The target was an acyl carrier protein from Streptomyces.

Target sequence: MPTDTEPAMPTDSGVPTDAEPVDSRSMAVDCGSMAVDVARIVADLLDVDQAGLTPATLLADIEGWDSVNQLRLLLHLERDLSAPLDYDRFLSAASLADLVLLARHTAAGTA

Starting nanobody, numbered sequentially along the chain: EVQLVESGGGVVQPGGSLRLSCVASRILSRYSSIAWYRQTPGNQRDWLATITYEGDALYADSVKGRFTVSRDNAKNTVYLQMNSLRPEDTALYYCRDHLTGYWGQGTLVTVSS

Modelled complex:
């Protein structure tokens, strides 16, 4: 496995290249000094494996998704973001990518 | 019903670029997100990128940095700019309206030396 010698190539992106690969990194939302991990919140709420969640995942396809859990998710996201989400956009979200993008939009607007 | 029509596919050399278009038959809802997918024979459709009405976008790691999605809401059109194309990008490319679940017909991209 000698091809694994990391070419000492620091990336400007700030992606943690020397850290454990975590799928949730693509769905984390920077909220000031902490990150809000949308995939982790969804996985914990619905008691499903976070590794099976991707930005393409449709909310309605996740086991346990229903209107009660949708509202619980709203509350968890708003608490972790410390900001209200646009309710109509939240209700219209179909995929995890939609939630991530809504959360990013919200976090950017609180500044 | 919303119909989506993809166009802009073709044959291109490795390292080349193409711009795909996805045109909707009606004004898309401001709550619609539009996503691009691609499919190779015998495989499931792979998600590539999603764009919101406001223009915020999220990309699959496999295409981040090479593909850019954008939209022109006045024309009901979403674009996929594909740069630095590789043979493994050869596929049928689709757009999908995530709010309604509708798919386009697909446009073929072939990257060959």
């Amino acid at each position: 496995m000698p091809t694994d010698t990391e070419p000492a190539m620091p990336t400007d992106s700030g992606v943690p290249t020397d850290a454990e690969p975590v799928d949730s990194r693509s769905m984390a939302v920077d909220c000031g000094s902490m990150a809000v991990d949308v995939a982790r919140i969804v996985a914990d709420l619905l008691d499903v494996d976070q590794a099976g969640l991707t930005p393409a995942t449709l909310l309605a396809d996740i086991e346990g998704w229903d209107s009660v859990n949708q509202l619980r998710l709203l509350l968890h996201l708003e608490r972790d973001l410390s900001a209200p989400l646009d309710y109509d956009r939240f209700l219209s979200a179909a995929s995890l990518a939609d939630l991530v993008l809504l959360a990013r939009h919200t976090a950017a607007g609180t500044a | 019903e919303v119909q989506l029509v993809e166009s802009g596919g073709g044959v291109v050399q490795p390292g080349g670029s193409l711009r795909l278009s996805c045109v909707a038959s009606r004004i898309l809802s401001r709550y619609s997100s539009i996503a691009w997918y691609r499919q190779t024979p015998g495989n499931q459709r792979d998600w590539l990128a999603t764009i919101t009405y406001e223009g915020d976008a999220l990309y699959a790691d496999s295409v981040k940095g090479r593909f850019t999605v954008s939209r022109d809401n006045a024309k009901n059109t979403v674009y996929l700019q594909m740069n630095s194309l590789r043979p493994e990008d050869t596929a049928l490319y689709y757009c999908r309206d995530h709010l309604t679940g509708y798919w386009g017909q697909g446009t073929l991209v072939t990257v060959s030396s």

All structures, and every gain, loss or lack of effect described here, were estimated by computation rather than measured.

The first mutant was E54D/H98L. Binder Glu54, in CDR2, formed a salt bridge with target Arg89, while binder His98, in CDR3, grazed target Ala94, Ser95 and Asp98. Predicted binding was sharply reduced, and no reliable binding mode emerged. Without one, the loss could not be traced to either substitution, and the starting design remained the incumbent.

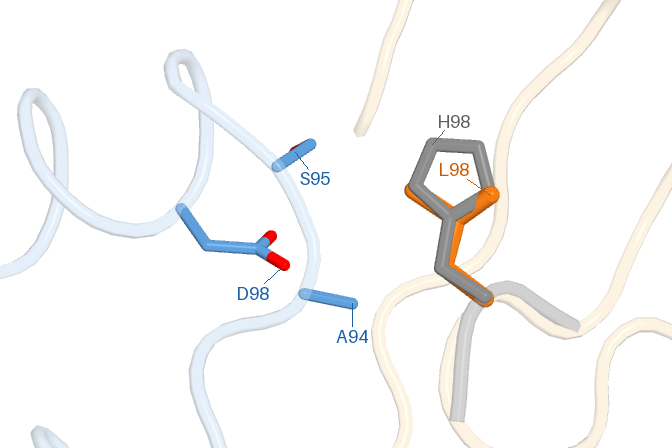
H98L overlaid on the starting pose near target Ala94, Ser95 and Asp98, with the old side chain gray, the new one orange and target residues blue. Throughout, dashed lines are the polar contacts of just the one model drawn; a bond that most other predictions lack is treated as absent in the text.

T50R/L99N changed binder Thr50, which lay against target Leu101, and binder Leu99, which brushed target Ser92. The pair was predicted to be severely damaging, leaving the placement of the nanobody uncertain. A long, charged arginine may have fitted poorly where a compact threonine had met a hydrophobic surface.

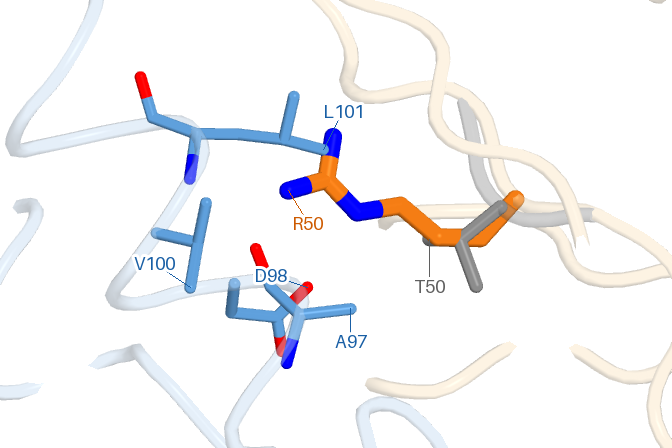
T50R overlaid on the starting pose beside target Ala97, Asp98, Val100 and Leu101.

In S33N/E54R/D56W, the substitutions fell on Ser33 of CDR1, hydrogen-bonded to target Asp98; Glu54, paired with target Arg89; and Asp56, lightly touching target Leu101 and His105. The modelled interface deteriorated greatly, with no dependable pose. Charge reversal at position 54 could have turned attraction to Arg89 into repulsion, although the two other enlarged side chains may also have contributed.

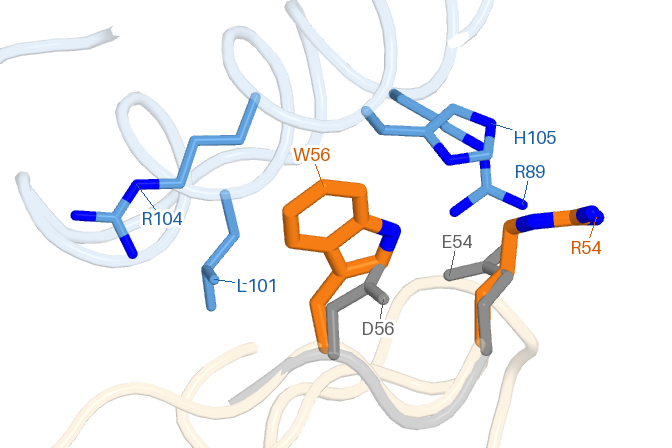
D56W and E54R superimposed on the starting pose, with target Arg89, Leu101, Arg104 and His105.

S32G/I34M/T52N altered two CDR1 residues, Ser32 and Ile34, that made no consistent target contact, along with Thr52, which rested on target Leu101. It was predicted to boost binding greatly and became the incumbent. Gly32 just reached target Ser92, Met34 had no stable contact, and Asn52 only grazed Leu101, so the contacts did not explain the gain. Glycine's backbone freedom or altered packing around Met34 may have helped CDR1 settle.

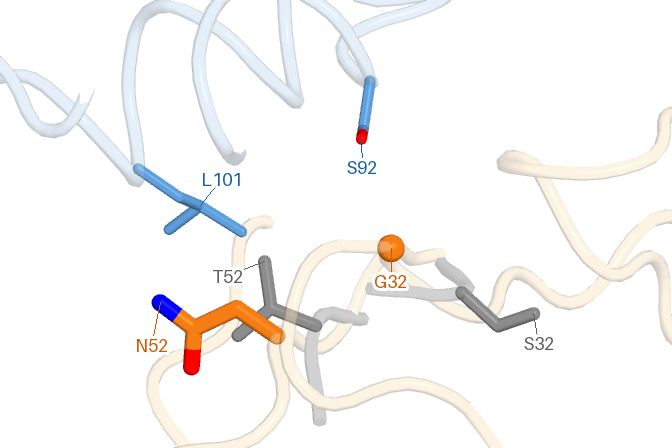
T52N and S32G, shown with target Ser92 and Leu101.

The mutant N52S/D56E replaced Asn52 and Asp56, both in light contact with target Leu101, the latter also with His105. Predicted binding was essentially unchanged, and the incumbent stood. Ser52 brushed target Arg89 and Leu101, while the longer Glu56 lay against His105. These conservative polar exchanges apparently gained about as much as they cost.

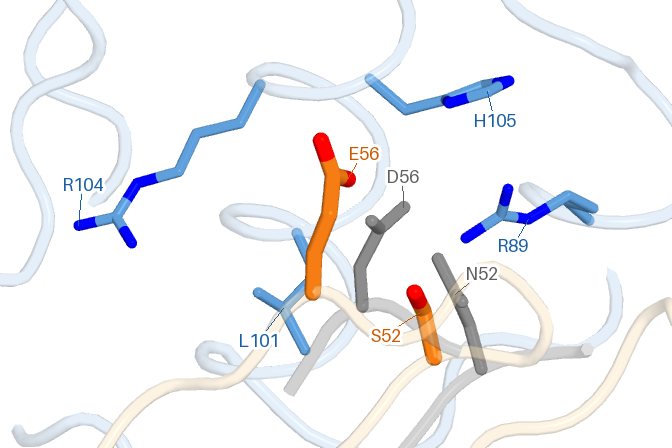
D56E and N52S near target Arg89, Leu101, Arg104 and His105.

Y31R/G32R/N52D introduced three charges. Binder Tyr31 had packed against target Asp88 and Arg89, while Gly32 and Asn52 had skimmed target Ser92 and Leu101, respectively. The combination was expected to hurt and was discarded. Arg31 kept both neighbors and added a salt bridge to target Asp86, but Arg32 found no lasting partner, and Asp52 placed a carboxylate against Leu101. Binder His98 and Leu99 also lost their packing on target Ala94 and Ser92. The new ion pair probably could not compensate for the weaker CDR3 contact.

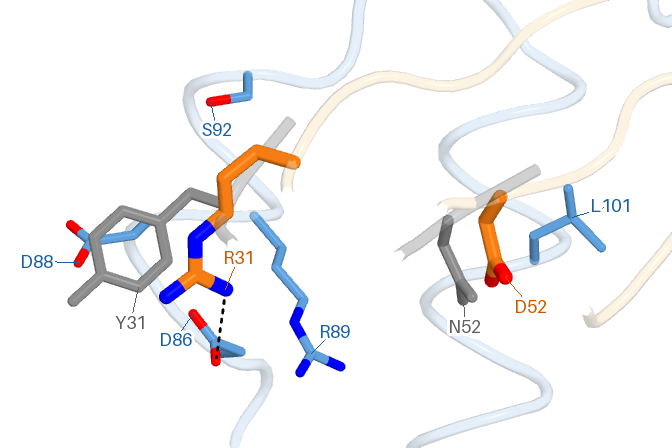
Y31R and N52D with target Asp86, Asp88, Arg89, Ser92 and Leu101.

T50E/E54D lengthened Thr50, on target Leu101, and shortened Glu54, which now lay against target His105 as well as pairing with Arg89. Predicted binding was reduced, and the incumbent was retained. The nanobody shifted, and its His98 lost packing on target Ala94. Asp54 preserved both contacts, whereas Glu50 met target Ala97 and Leu101 and approached the like charge of Asp98. That repulsion made position 50 the likelier source of the loss.

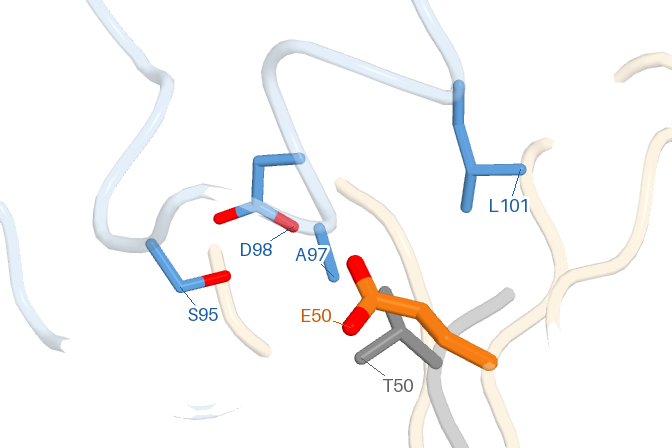
T50E among target Ser95, Ala97, Asp98 and Leu101.

Both substitutions in H98L/G101M lay in CDR3. Binder His98 packed against target Ala94 and Asp98 and hydrogen-bonded to the latter, while binder Gly101 had no regular partner. The modelled interface improved, and this mutant became the incumbent. Leu98 gave up the hydrogen bond and only grazed target Ala94, Ser95 and Asp98, but Met101 reached target Leu58. This added hydrophobic contact was a plausible source of the gain, though it was not tested alone. The result also showed that H98L, part of the first mutant, was acceptable in a different setting.

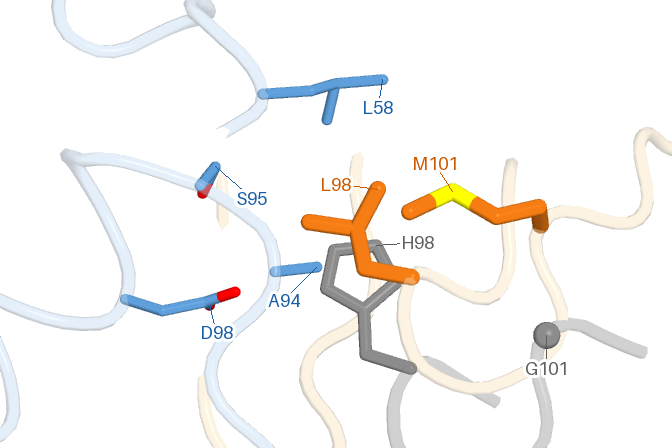
H98L and G101M beside target Leu58, Ala94, Ser95 and Asp98.

Y31F/S33R removed the hydroxyl of Tyr31, which lay on target Asp88 and Arg89, and replaced Ser33, the hydrogen-bond partner of target Asp98. It was predicted to diminish binding drastically, and no credible complex was obtained. Although arginine complements aspartate in charge, it may have been too large for a site occupied by serine.

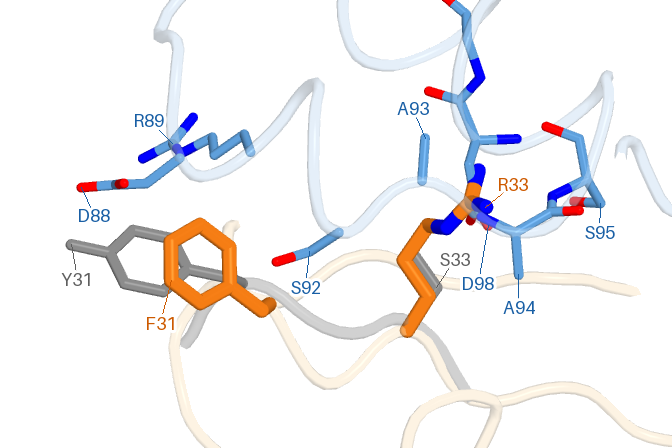
S33R and Y31F overlaid on the incumbent's pose near target Asp88, Arg89, Ser92 and Asp98.

S33N/E54Q put amides in place of Ser33, bonded to target Asp98, and Glu54, paired with target Arg89. Predicted binding fell steeply, and the pose became indeterminate. Glutamine cannot form a salt bridge, and asparagine may not have reproduced serine's hydrogen-bond geometry, so two polar anchors were possibly lost together.

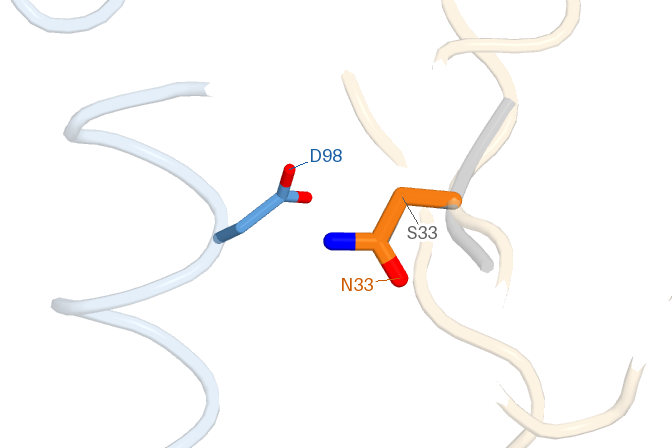
S33N superimposed on the incumbent's pose next to target Asp98.

The CDR2 mutant N52M/L58I changed Asn52, at the edge of target Leu101, and binder Leu58, which covered target Pro55, Ala97 and Val100. It was predicted to be advantageous and became the incumbent. Met52 packed against target Leu101 and His105, and Ile58 added Leu101 to the three existing contacts. Binder Thr50 and Glu54 gained packing on Leu101 and His105, respectively, while Tyr31 lost its packing on Arg89. Fuller nonpolar coverage of Leu101 was the likely benefit.

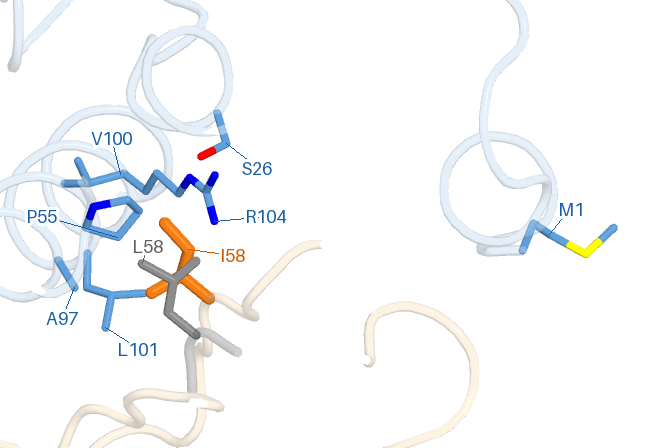
L58I with surrounding target residues, including Pro55, Ala97, Val100 and Leu101.

R30S/D56Q/L98I changed three lightly engaged binder residues: Arg30 near target Arg89, Asp56 near Leu101 and His105, and Leu98 near Ala94, Ser95 and Asp98. The set was expected to hurt badly and gave no trustworthy pose. Such faint contacts did not account for so large a loss, which may have reflected altered loop shape.

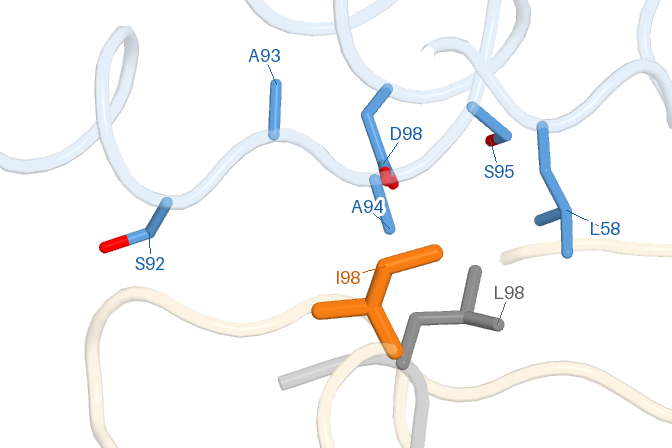
L98I overlaid on the incumbent's pose near target Leu58, Ala94, Ser95 and Asp98.

In I51L/D56N, the original Ile51 and Asp56 both skirted target Leu101, and Asp56 also reached His105. The modelled interface deteriorated severely, with no well-defined arrangement of the two proteins. The contacts again offered little explanation. Ile51 may have supported CDR2 from within, or the charge at position 56 may have mattered.

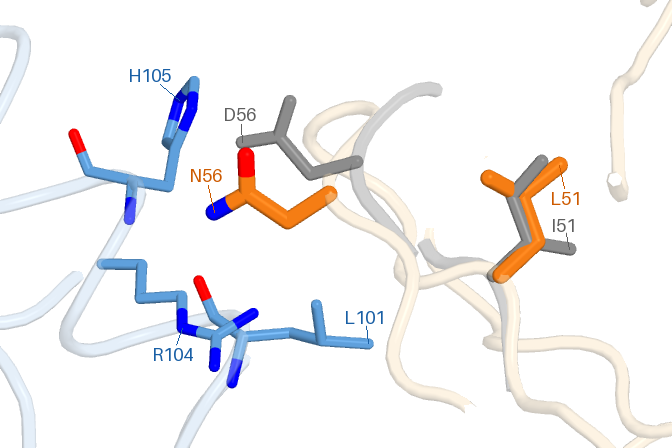
D56N and I51L superimposed on the incumbent's pose, with target Leu101, Arg104 and His105.

Y31I/A57Y/I58S replaced Tyr31, on target Asp88; Ala57, glancing off target Leu101 and Arg104; and Ile58, spanning target Pro55, Ala97, Val100 and Leu101. Predicted binding was greatly reduced, and the nanobody could not be placed reliably. A small, polar serine would probably have left that hydrophobic patch uncovered, though the other substitutions could have shared responsibility.

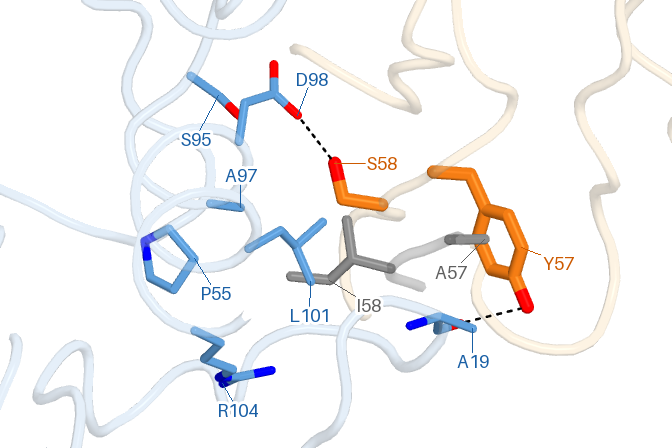
I58S and A57Y near target Pro55, Ala97, Leu101 and Arg104.

The substitutions Y31E/T50M/L98F affected Tyr31, against target Asp88; Thr50, against target Ala97 and Leu101; and Leu98, close to target Ala94, Ser95 and Asp98. They were predicted to be highly damaging, and no convincing pose remained. Glu31 would have brought a negative charge toward Asp88, while methionine and phenylalanine may have crowded their sites.

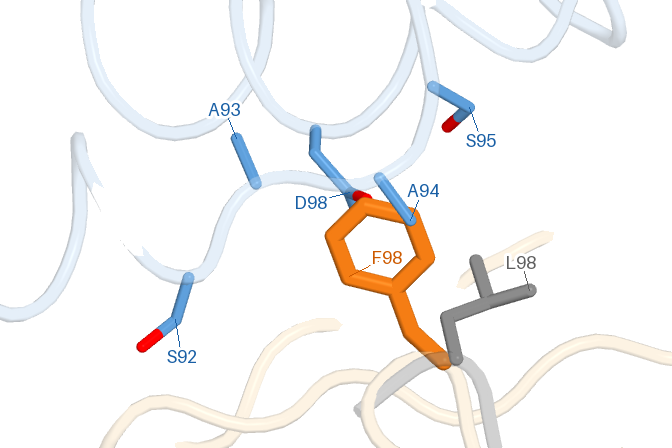
L98F overlaid on the incumbent's pose beside target Ser92, Ala93, Ala94, Ser95 and Asp98.

R96I/L98I placed isoleucine at two CDR3 positions, where Arg96 had brushed target Leu58 and Leu98 had brushed target Ala94, Ser95 and Asp98. It was predicted to diminish binding sharply. The nanobody moved, Ile96 made no persistent contact, and Ile98 grazed only Ala94 and Asp98. Two β-branched side chains may have reshaped the loop, since the direct contacts lost were minor.

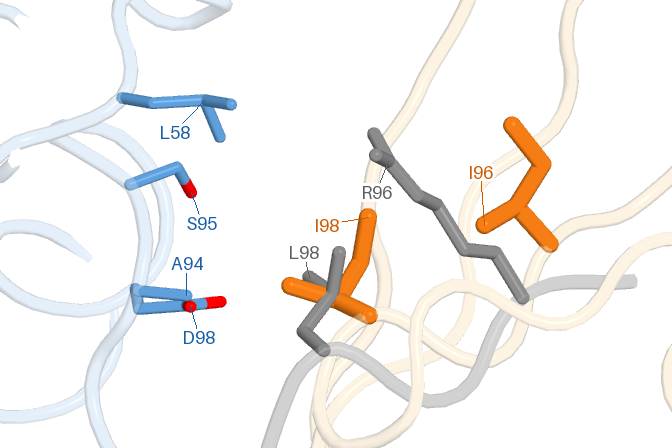
L98I and R96I with target Leu58, Ala94, Ser95 and Asp98.

R30K/E54A/I58L changed Arg30, near target Arg89; Glu54, engaged with Arg89 and His105; and Ile58, on the target's hydrophobic patch. The modelled interface deteriorated, and the incumbent was kept. Binder Leu58 retained all four patch contacts, but Lys30 and Ala54 had no stable partners. Binder Met52 gained packing on Arg89, and Asp56 a hydrogen bond to His105, yet these apparently did not make up for the missing salt bridge.

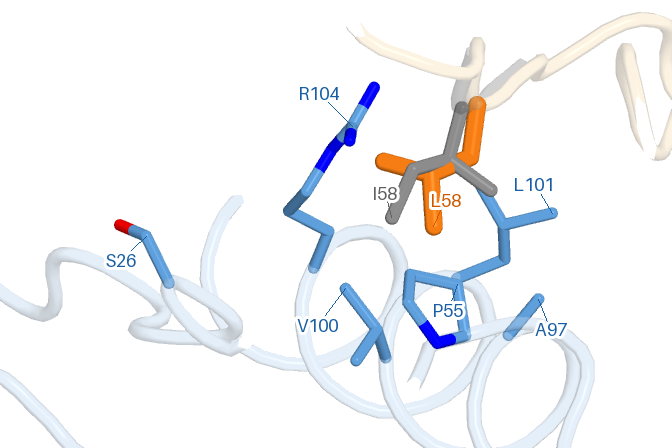
I58L beside target Ser26, Pro55, Ala97, Val100, Leu101 and Arg104.

R30Q/I58F neutralized Arg30, at the fringe of target Arg89, and enlarged Ile58, seated on target Pro55, Ala97, Val100 and Leu101. Predicted binding dropped heavily, without a reliable pose. A rigid aromatic ring may have been too bulky for a site that accommodated leucine and isoleucine, although R30Q was not assessed separately.

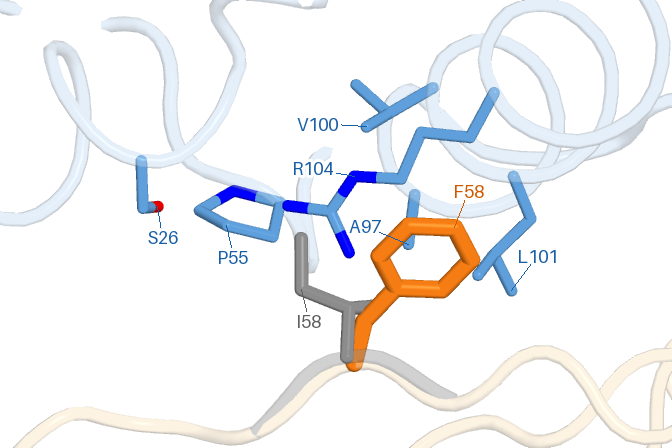
I58F superimposed on the incumbent's pose near target Pro55, Ala97, Val100 and Leu101.

The best design overall was therefore the incumbent established by N52M/L58I. It differed from the start by S32G/I34M/T52M/L58I/H98L/G101M, had a confidently modelled interface, and was predicted to bind far better.

Final sequence: EVQLVESGGGVVQPGGSLRLSCVASRILSRYGSMAWYRQTPGNQRDWLATIMYEGDAIYADSVKGRFTVSRDNAKNTVYLQMNSLRPEDTALYYCRDLLTMYWGQGTLVTVSS

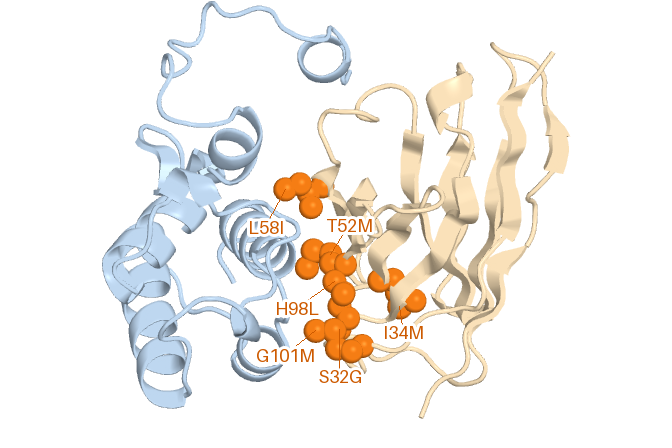
The final complex, with the target pale blue, the binder pale orange and side chains that differ from the start as orange spheres.

Taken together, the predictions favored nonpolar coverage of target Pro55, Ala97, Val100 and Leu101. The binder supplied it with a branched aliphatic residue at position 58, a compact threonine at 50, a flexible methionine at 52, and framework Trp47 against target Pro55 and Ala56. In CDR3, Met101 covered target Leu58 and Leu99 rested on target Ser92. The favored polar anchors were a small serine at 33 for target Asp98 and an acidic residue at 54 for target Arg89, with Tyr31 lying against target Asp88. Gly32 and Met34 accompanied the largest predicted gain despite making little or no contact.

Because substitutions were always combined, individual preferences remained inferences. The predictions nevertheless argued against larger side chains at binder positions 33 and 50, an acid at 50 beside target Asp98, replacement of Tyr31, loss of the negative charge at 54, serine or phenylalanine at 58, and isoleucine at 98.